Side-chain swaps in an antibody Fv designed against a PRC-barrel protein

The target was a PRC-barrel domain-containing protein from Thermoproteota. The site spanned several strands, a short helix and nearby loops, mixing acidic and hydrophobic side chains.

Target sequence: MDSQIYQSRRKGYSIIDHRFEGRSLEVYTIDGEKLIGLVDEVAAHEIGMYVENNPIIIERASILYMVSGLSDLHGSSECCEKEYILDEDFIGVDVELRLINGQEIGGRIVKITKNEIGIAQGNRALIIPRSKISFIRVGGR

Starting Fv: VH: QVQLVQSGAEVKKPGASVKVSCKAFGYTFEVYDIHWVRQAPGQGLEWVGWIDLLSGNTNYAQKFQGRVTMTRDTSISTAYMELSRLRSDDTAVYYCARAKLVTRRLAIWGQGTMVTVSS VL: DIQMTQSPSSVSASVGDRVTIACRASESVYYSLNWYQQRPGKAPQLLIYAASRLESGVPSRFSGSGSGTDFTLTINSLQPEDFATYYCQQSLSGPYTFGGGTKLEIK

A model of the two together, with the target as the first chain:
Amino acid sequence: MDSQIYQSRRKGYSIIDHRFEGRSLEVYTIDGEKLIGLVDEVAAHEIGMYVENNPIIIERASILYMVSGLSDLHGSSECCEKEYILDEDFIGVDVELRLINGQEIGGRIVKITKNEIGIAQGNRALIIPRSKISFIRVGGR
Amino acid sequence: QVQLVQSGAEVKKPGASVKVSCKAFGYTFEVYDIHWVRQAPGQGLEWVGWIDLLSGNTNYAQKFQGRVTMTRDTSISTAYMELSRLRSDDTAVYYCARAKLVTRRLAIWGQGTMVTVSS
Amino acid sequence: DIQMTQSPSSVSASVGDRVTIACRASESVYYSLNWYQQRPGKAPQLLIYAASRLESGVPSRFSGSGSGTDFTLTINSLQPEDFATYYCQQSLSGPYTFGGGTKLEIK
């Protein structure tokens, strides 16, 4: 085992960590959605899931609670080197955002910062705080 | 950890077909997208196509359209690539690789399958 | 299709050198650009994704930069194990094309 990797990781402060990748998870969001699917990637502030053939990025701050199998909670939690899944790799990608109030916004990501996401809709730019996003459906595969 | 294990080397004559398998292993792993990439001897990497292992949907590079078929058997976490009407310039190592669904990077690669086409 | 062009096609360098490798896309891929290392006889391995992010376990002497159409992989303080061929790949839209590769050889 690479000791540099272990030295850079801390005992996690999130129960849902990288060891949940490939496992089933039920997520209930503050906008009232029930998202059931397979965990794809886990970050400190976001969970990536595949829900009904759709890749989705869920903001942890918008999660009310999650449901897993009890046996999935055994062992030490390790989370998380990566802070966000939604990063500059997604600039140029078409998405559908669900806001915490249930609003849906579709468009192309044109800018990403720590706190805000810029979405192009035609000749307009929508600037959306990450704190107001519930989840994001990633388009185009 | 997730691992992709491919079928063994193949020797084929021109005009034949070859079918390469790629089996995914991992305790908690459900199979997502599998990409196929080939590399002729001494040459670079060439993207062949991908398959969504849940739906069976495929996308092929135009060069291979009509000659390549990608399939899967979800019950055994195995993807397949079949290439028909083989030519000598299809001689290559064929790799399968896994992309994460949300991020589009090929983080896990199979060991490769050498396919030799010779008369 | 988005074409990826790498330069140089080969480079000769010594242990300890700083090496840079360029990759150019035929149209903007924004930050959707990955770098792979392939050692002789081995499968490729992911080094960098999203133009500049290091994959887990990759030494910090590797770095990536750029956006849009022009990208650079940099290896600081070249080590003997870094002799390999390096490929860029765009990951914005299919077909997910690779660059032609840059072979790094010891001087």

All structures and changes in binding were computed, and none was measured experimentally. Residues were numbered sequentially along each chain, not by an antibody scheme. Initially, heavy-chain CDR3 lay against target Asp40, Glu41, Tyr50 and Phe90, while the light chain met the stretch from target Asp87 to Gly92. Each trial was made on, and compared with, the incumbent, the best design so far.

Trial 1 combined heavy-chain Lys100Arg with light-chain Ser91Lys, and predicted affinity rose. Arginine kept lysine's salt bridge to target Glu21 and hydrogen bond to the Asp40 backbone, but rested against Glu41 instead of Asp40. Light-chain Ser91 had grazed target Asp89, whereas Lys91 found no consistent partner. Target Arg141 lost its contacts with heavy-chain Asp33, Trp50 and Asp52 and bonded to the heavy-chain Thr103 backbone. Arginine's broad guanidinium group may suit this acidic patch, but neither swap could be credited alone. Both were carried forward.

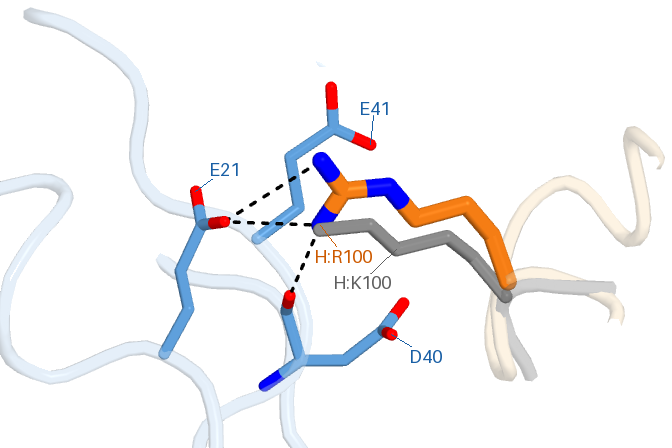
Heavy-chain Lys100Arg beside target Glu21, Asp40 and Glu41, with the old side chain gray, the new one orange and target residues blue. In every panel, a dashed line is a polar contact in that particular model; the text counts only contacts that most of the models share.

In trial 2, heavy-chain Leu54Thr left predicted affinity about level. Both side chains only brushed target Tyr50 and Asn53, so a smaller, more polar residue probably had little packing to lose. Leucine stayed.

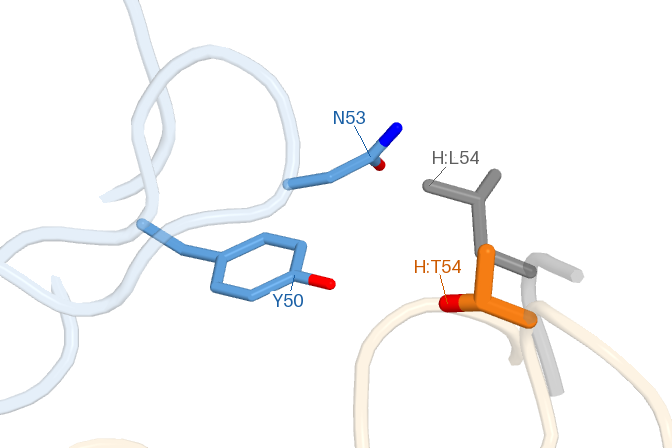
Heavy-chain Leu54Thr near target Tyr50 and Asn53.

The predicted effect of light-chain Leu92Ile, in trial 3, was neutral. Leucine had made glancing contact with target Ile91 and Arg141, and its isomer just reached Ile91, suggesting a peripheral position. The incumbent was retained.

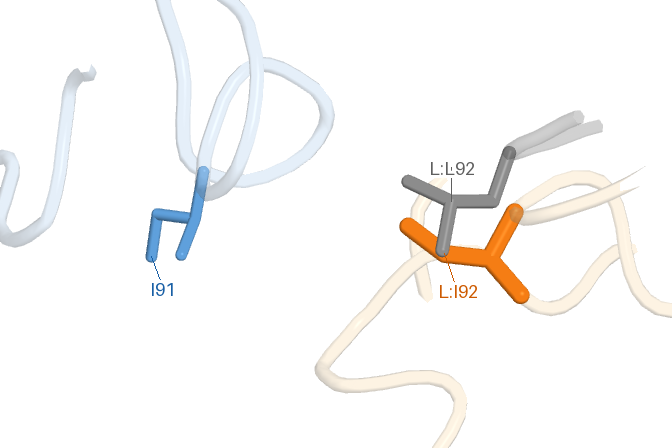
Light-chain Leu92Ile near target Ile91.

Trial 4, heavy-chain Arg100Gln, was strongly disfavored by the calculation and was dropped. The variant could not be placed reliably on the target, leaving its contacts unknown. Glutamine can form hydrogen bonds but cannot replace the salt bridge to target Glu21, so loss of the positive charge was a likely cause.

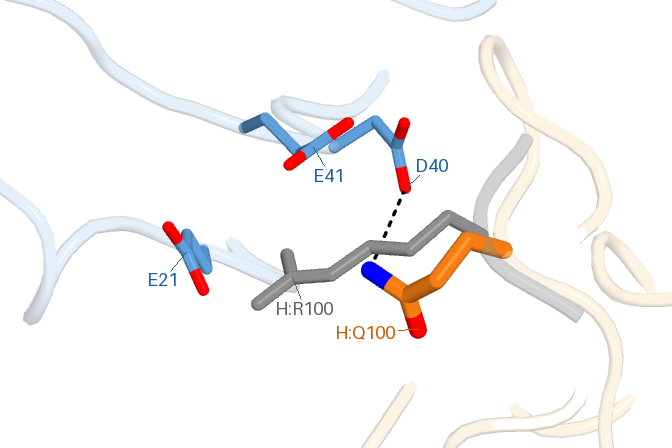
Heavy-chain Arg100Gln with target Glu21, Asp40 and Glu41.

With light-chain Arg53Asn in trial 5, the modelled interaction was about as strong as before. Salt bridges to target Asp87 and Glu88 gave way to a hydrogen bond with Asp87. Charge pairs can add little when water competes for them, which may have applied here. Arginine was kept.

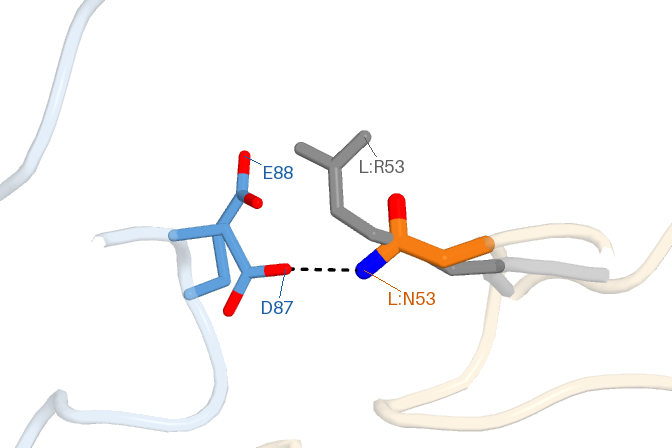
Light-chain Arg53Asn beside target Asp87 and Glu88.

Trial 6 introduced heavy-chain Leu101Ile, and predicted affinity rose sharply. Isoleucine preserved the backbone hydrogen bond to target Asp40 and the packing against Asp40 and Tyr50, and it added contact with Pro55 and a backbone bond to Arg141. Meanwhile, heavy-chain Val102 lost its packing against target Asp40, and heavy-chain Thr103 its bond to target Arg141. Isoleucine's shape may have fitted this surface better than leucine's. The variant became the incumbent.

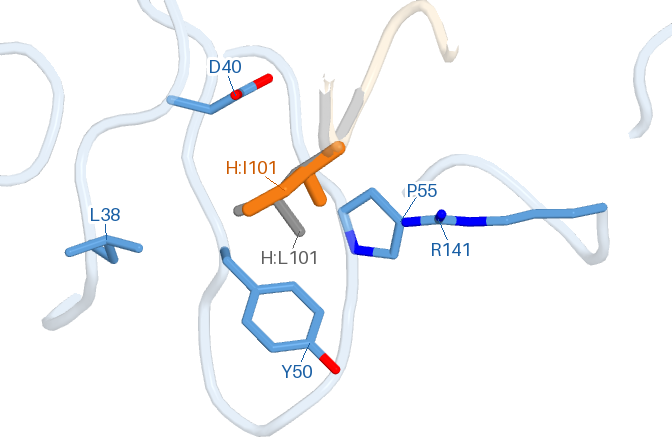
Heavy-chain Leu101Ile among target Leu38, Asp40, Tyr50, Pro55 and Arg141.

Heavy-chain Arg100Trp and light-chain Tyr31Val, paired in trial 7, made the modelled interaction much weaker. Tryptophan lay against target Glu21, Asp40 and Glu41 without arginine's salt bridge or hydrogen bond. Valine still touched target Glu88 but no longer reached Ile91. An uncharged ring among carboxylates and the lost hydrophobic contact could each have contributed. Neither swap was kept.

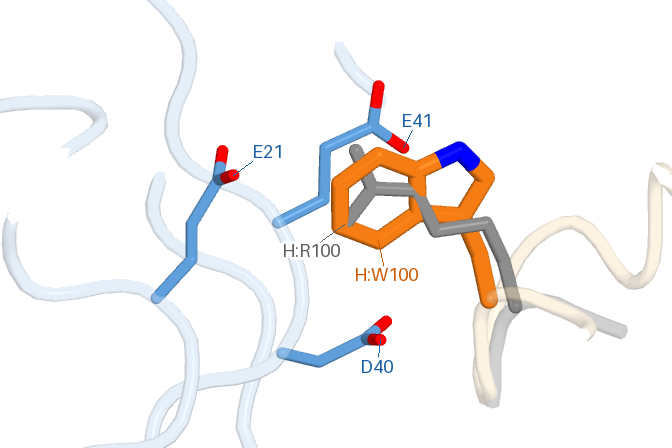
Heavy-chain Arg100Trp with target Glu21, Asp40 and Glu41.

In trial 8, heavy-chain Tyr32Gly had a negative predicted effect. The tyrosine had rested on target Leu38, whereas glycine made no lasting contact. Removing the ring probably cost that packing and may also have loosened the loop. Tyrosine remained.

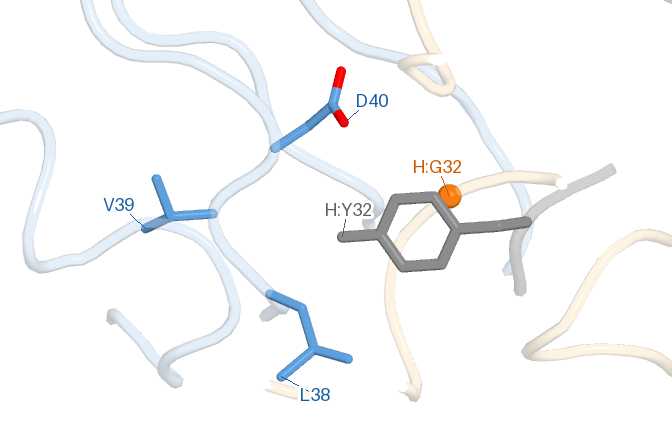
Heavy-chain Tyr32Gly near target Leu38, Val39 and Asp40.

Heavy-chain Ile101Gln, in trial 9, was neither favored nor disfavored by the calculation. Glutamine kept the contacts with target Asp40 and Tyr50, lost Pro55, and bonded to Arg141 through its side chain. The polar bond may have offset the lost packing, so neither a hydrophobic side chain nor contact with Pro55 appeared essential at this position. Isoleucine stayed.

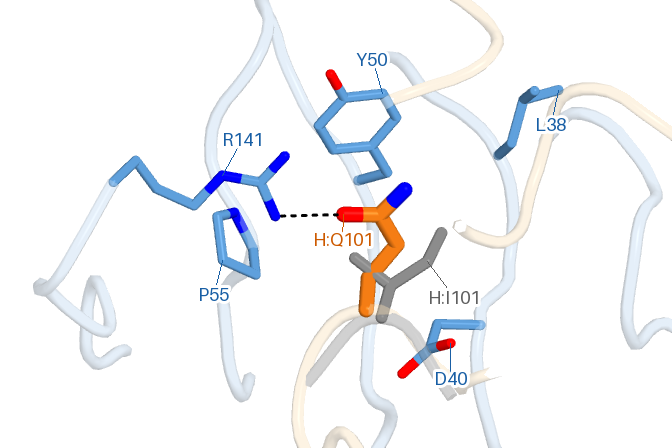
Heavy-chain Ile101Gln among target Leu38, Asp40, Tyr50, Pro55 and Arg141.

Trial 10 tested light-chain Tyr30Leu, and the modelled interaction became much stronger. Both residues leaned on target Ile91, a natural partner for aliphatic leucine, so the local contacts did not explain the size of the gain. Elsewhere, heavy-chain Arg105 traded its salt bridge with target Glu41 for bridges to Asp87 and Asp89, light-chain Arg53 lost its bridge to target Asp87, and heavy-chain Val102 again packed against target Asp40. The smaller side chain may have let the interface settle differently. The swap was carried forward.

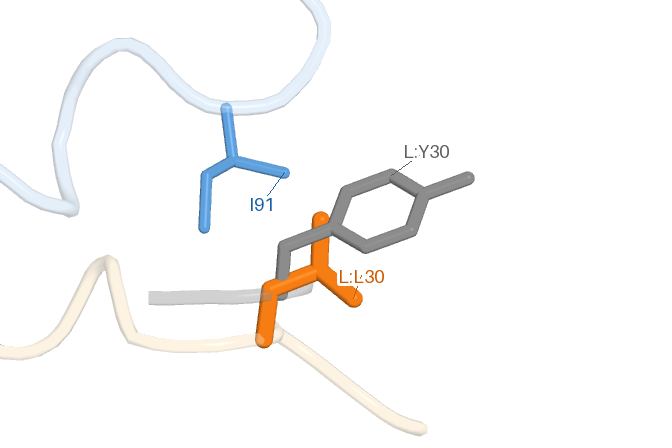
Light-chain Tyr30Leu beside target Ile91.

Predicted affinity hardly moved with light-chain Ser56Ala in trial 11. Serine had skimmed target Glu81 and Lys82, and alanine only Glu81, so the hydroxyl apparently contributed little. The incumbent stood.

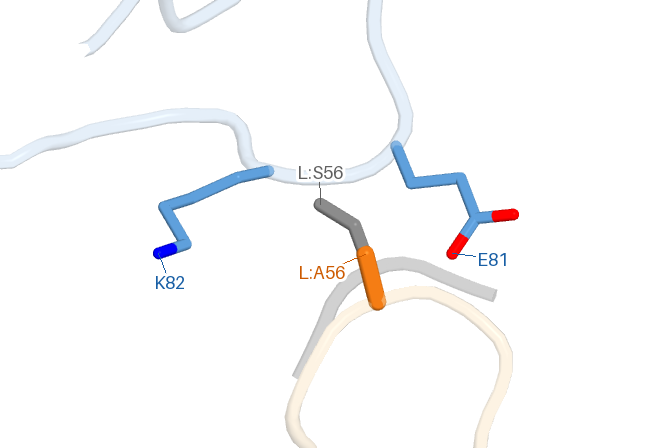
Light-chain Ser56Ala near target Glu81 and Lys82.

Trial 12, light-chain Leu54Glu, had no clear predicted effect. Neither residue engaged the target consistently, which probably explained why the added charge was tolerated. The swap was not adopted.

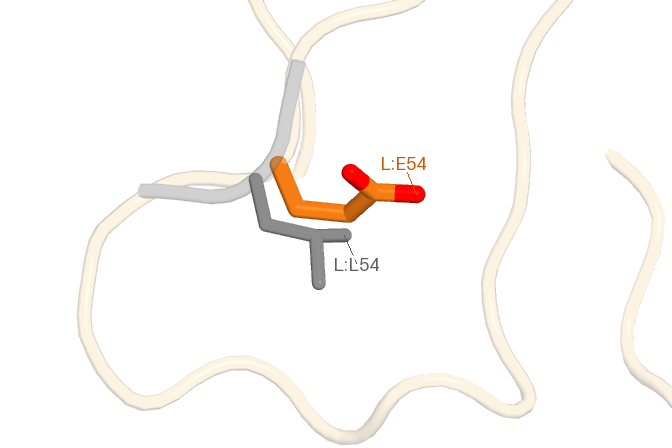
Light-chain Leu54Glu, with no target residue close enough to be drawn.

In trial 13, heavy-chain Ile101Leu restored the starting residue, and predicted affinity fell steeply. Leucine held on to target Asp40 and Tyr50 but lost Pro55. This agreed with trial 6, although glutamine had given up Pro55 without penalty. Nor could the bond to target Arg141 account for it, since the incumbent's isoleucine no longer made one. Leucine's particular shape may have fitted poorly, but the contacts did not settle the cause. Isoleucine was retained.

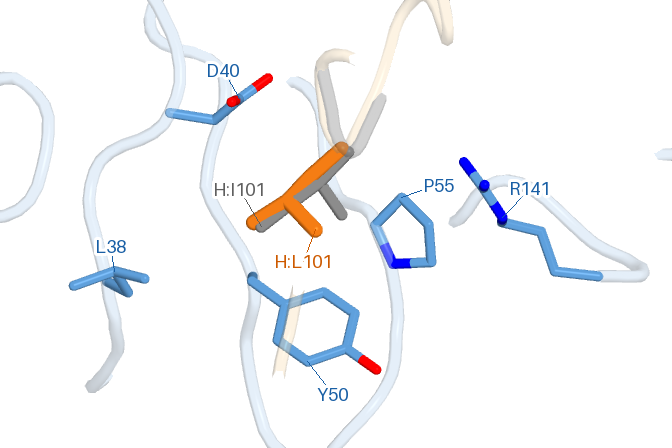
Heavy-chain Ile101Leu among target Leu38, Asp40, Tyr50, Pro55 and Arg141.

Trial 14 joined heavy-chain Thr103Asp with light-chain Lys91Tyr, a pair strongly disfavored by the calculation. No dependable model of the complex emerged. In the incumbent, the threonine had touched target Phe90 and bonded through its backbone to Arg141, and the lysine had by then formed a salt bridge with target Asp89. Both swaps shifted the binder's charge in the negative direction near an acidic surface, a plausible cause, though their shares could not be separated. Both were discarded.

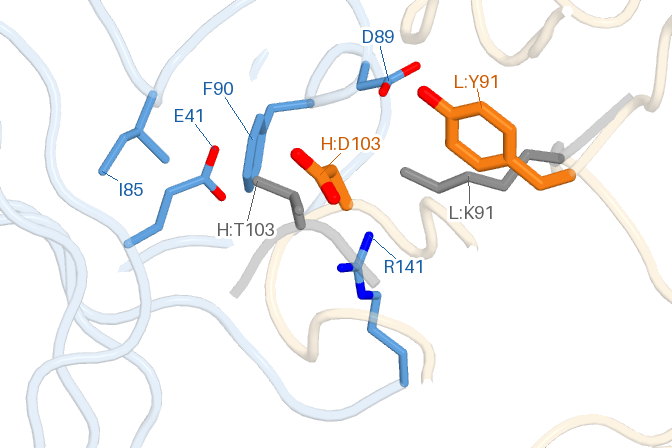
Heavy-chain Thr103Asp and light-chain Lys91Tyr laid onto the incumbent's pose, with target Glu41, Ile85, Asp89, Phe90 and Arg141.

Heavy-chain Arg104Tyr, in trial 15, had a large negative predicted effect. Tyrosine still lay against target Arg141 and removed a close pairing of positive charges, but it lost the hydrogen bond to that residue's backbone. Heavy-chain Arg105 also left target Asp87 and Asp89 for Glu41. These losses apparently outweighed any relief of repulsion, and arginine was kept.

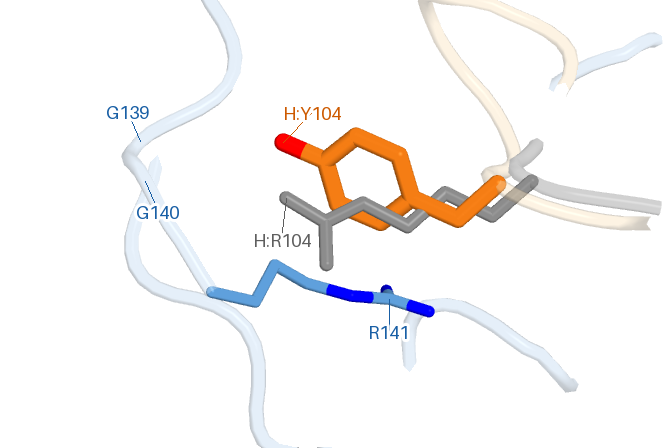
Heavy-chain Arg104Tyr beside target Gly139, Gly140 and Arg141.

The best design overall came from trial 10 and carried heavy-chain Lys100Arg and Leu101Ile with light-chain Tyr30Leu and Ser91Lys. Its predicted affinity was far above that of the starting Fv, and its interface was modelled with confidence.

Final Fv: VH: QVQLVQSGAEVKKPGASVKVSCKAFGYTFEVYDIHWVRQAPGQGLEWVGWIDLLSGNTNYAQKFQGRVTMTRDTSISTAYMELSRLRSDDTAVYYCARARIVTRRLAIWGQGTMVTVSS VL: DIQMTQSPSSVSASVGDRVTIACRASESVLYSLNWYQQRPGKAPQLLIYAASRLESGVPSRFSGSGSGTDFTLTINSLQPEDFATYYCQQKLSGPYTFGGGTKLEIK

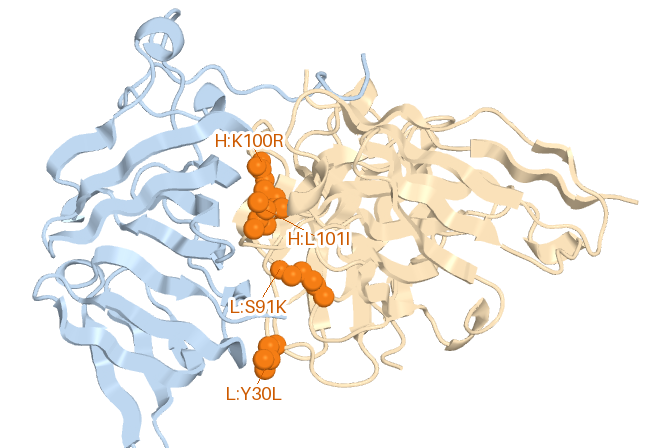
The whole final complex, with the target pale blue, the binder pale orange and side chains that differ from the start as orange spheres.

The predictions favored an interface centered on heavy-chain CDR3, with positive charges flanking a hydrophobic core. On the heavy chain, they favored Arg100 against target Glu21 and Glu41, Ile101 against target Asp40, Tyr50 and Pro55, Arg104 at the backbone of target Arg141, and Tyr32 on target Leu38. Glutamine was a comparable alternative at heavy-chain position 101 when tried. Heavy-chain Val102 and Thr103 covered target Phe90, while heavy-chain Arg105 and light-chain Lys91 paired with target Asp89, although none of these was swapped alone. At light-chain position 30, facing target Ile91, leucine was much preferred to tyrosine.

The calculation argued against an uncharged residue at heavy-chain position 100, leucine at 101, tyrosine at 104 and glycine at 32, and against combining heavy-chain Asp103 with light-chain Tyr91. The swaps tried at heavy-chain position 54 and light-chain positions 53, 54, 56 and 92 made little difference to predicted affinity.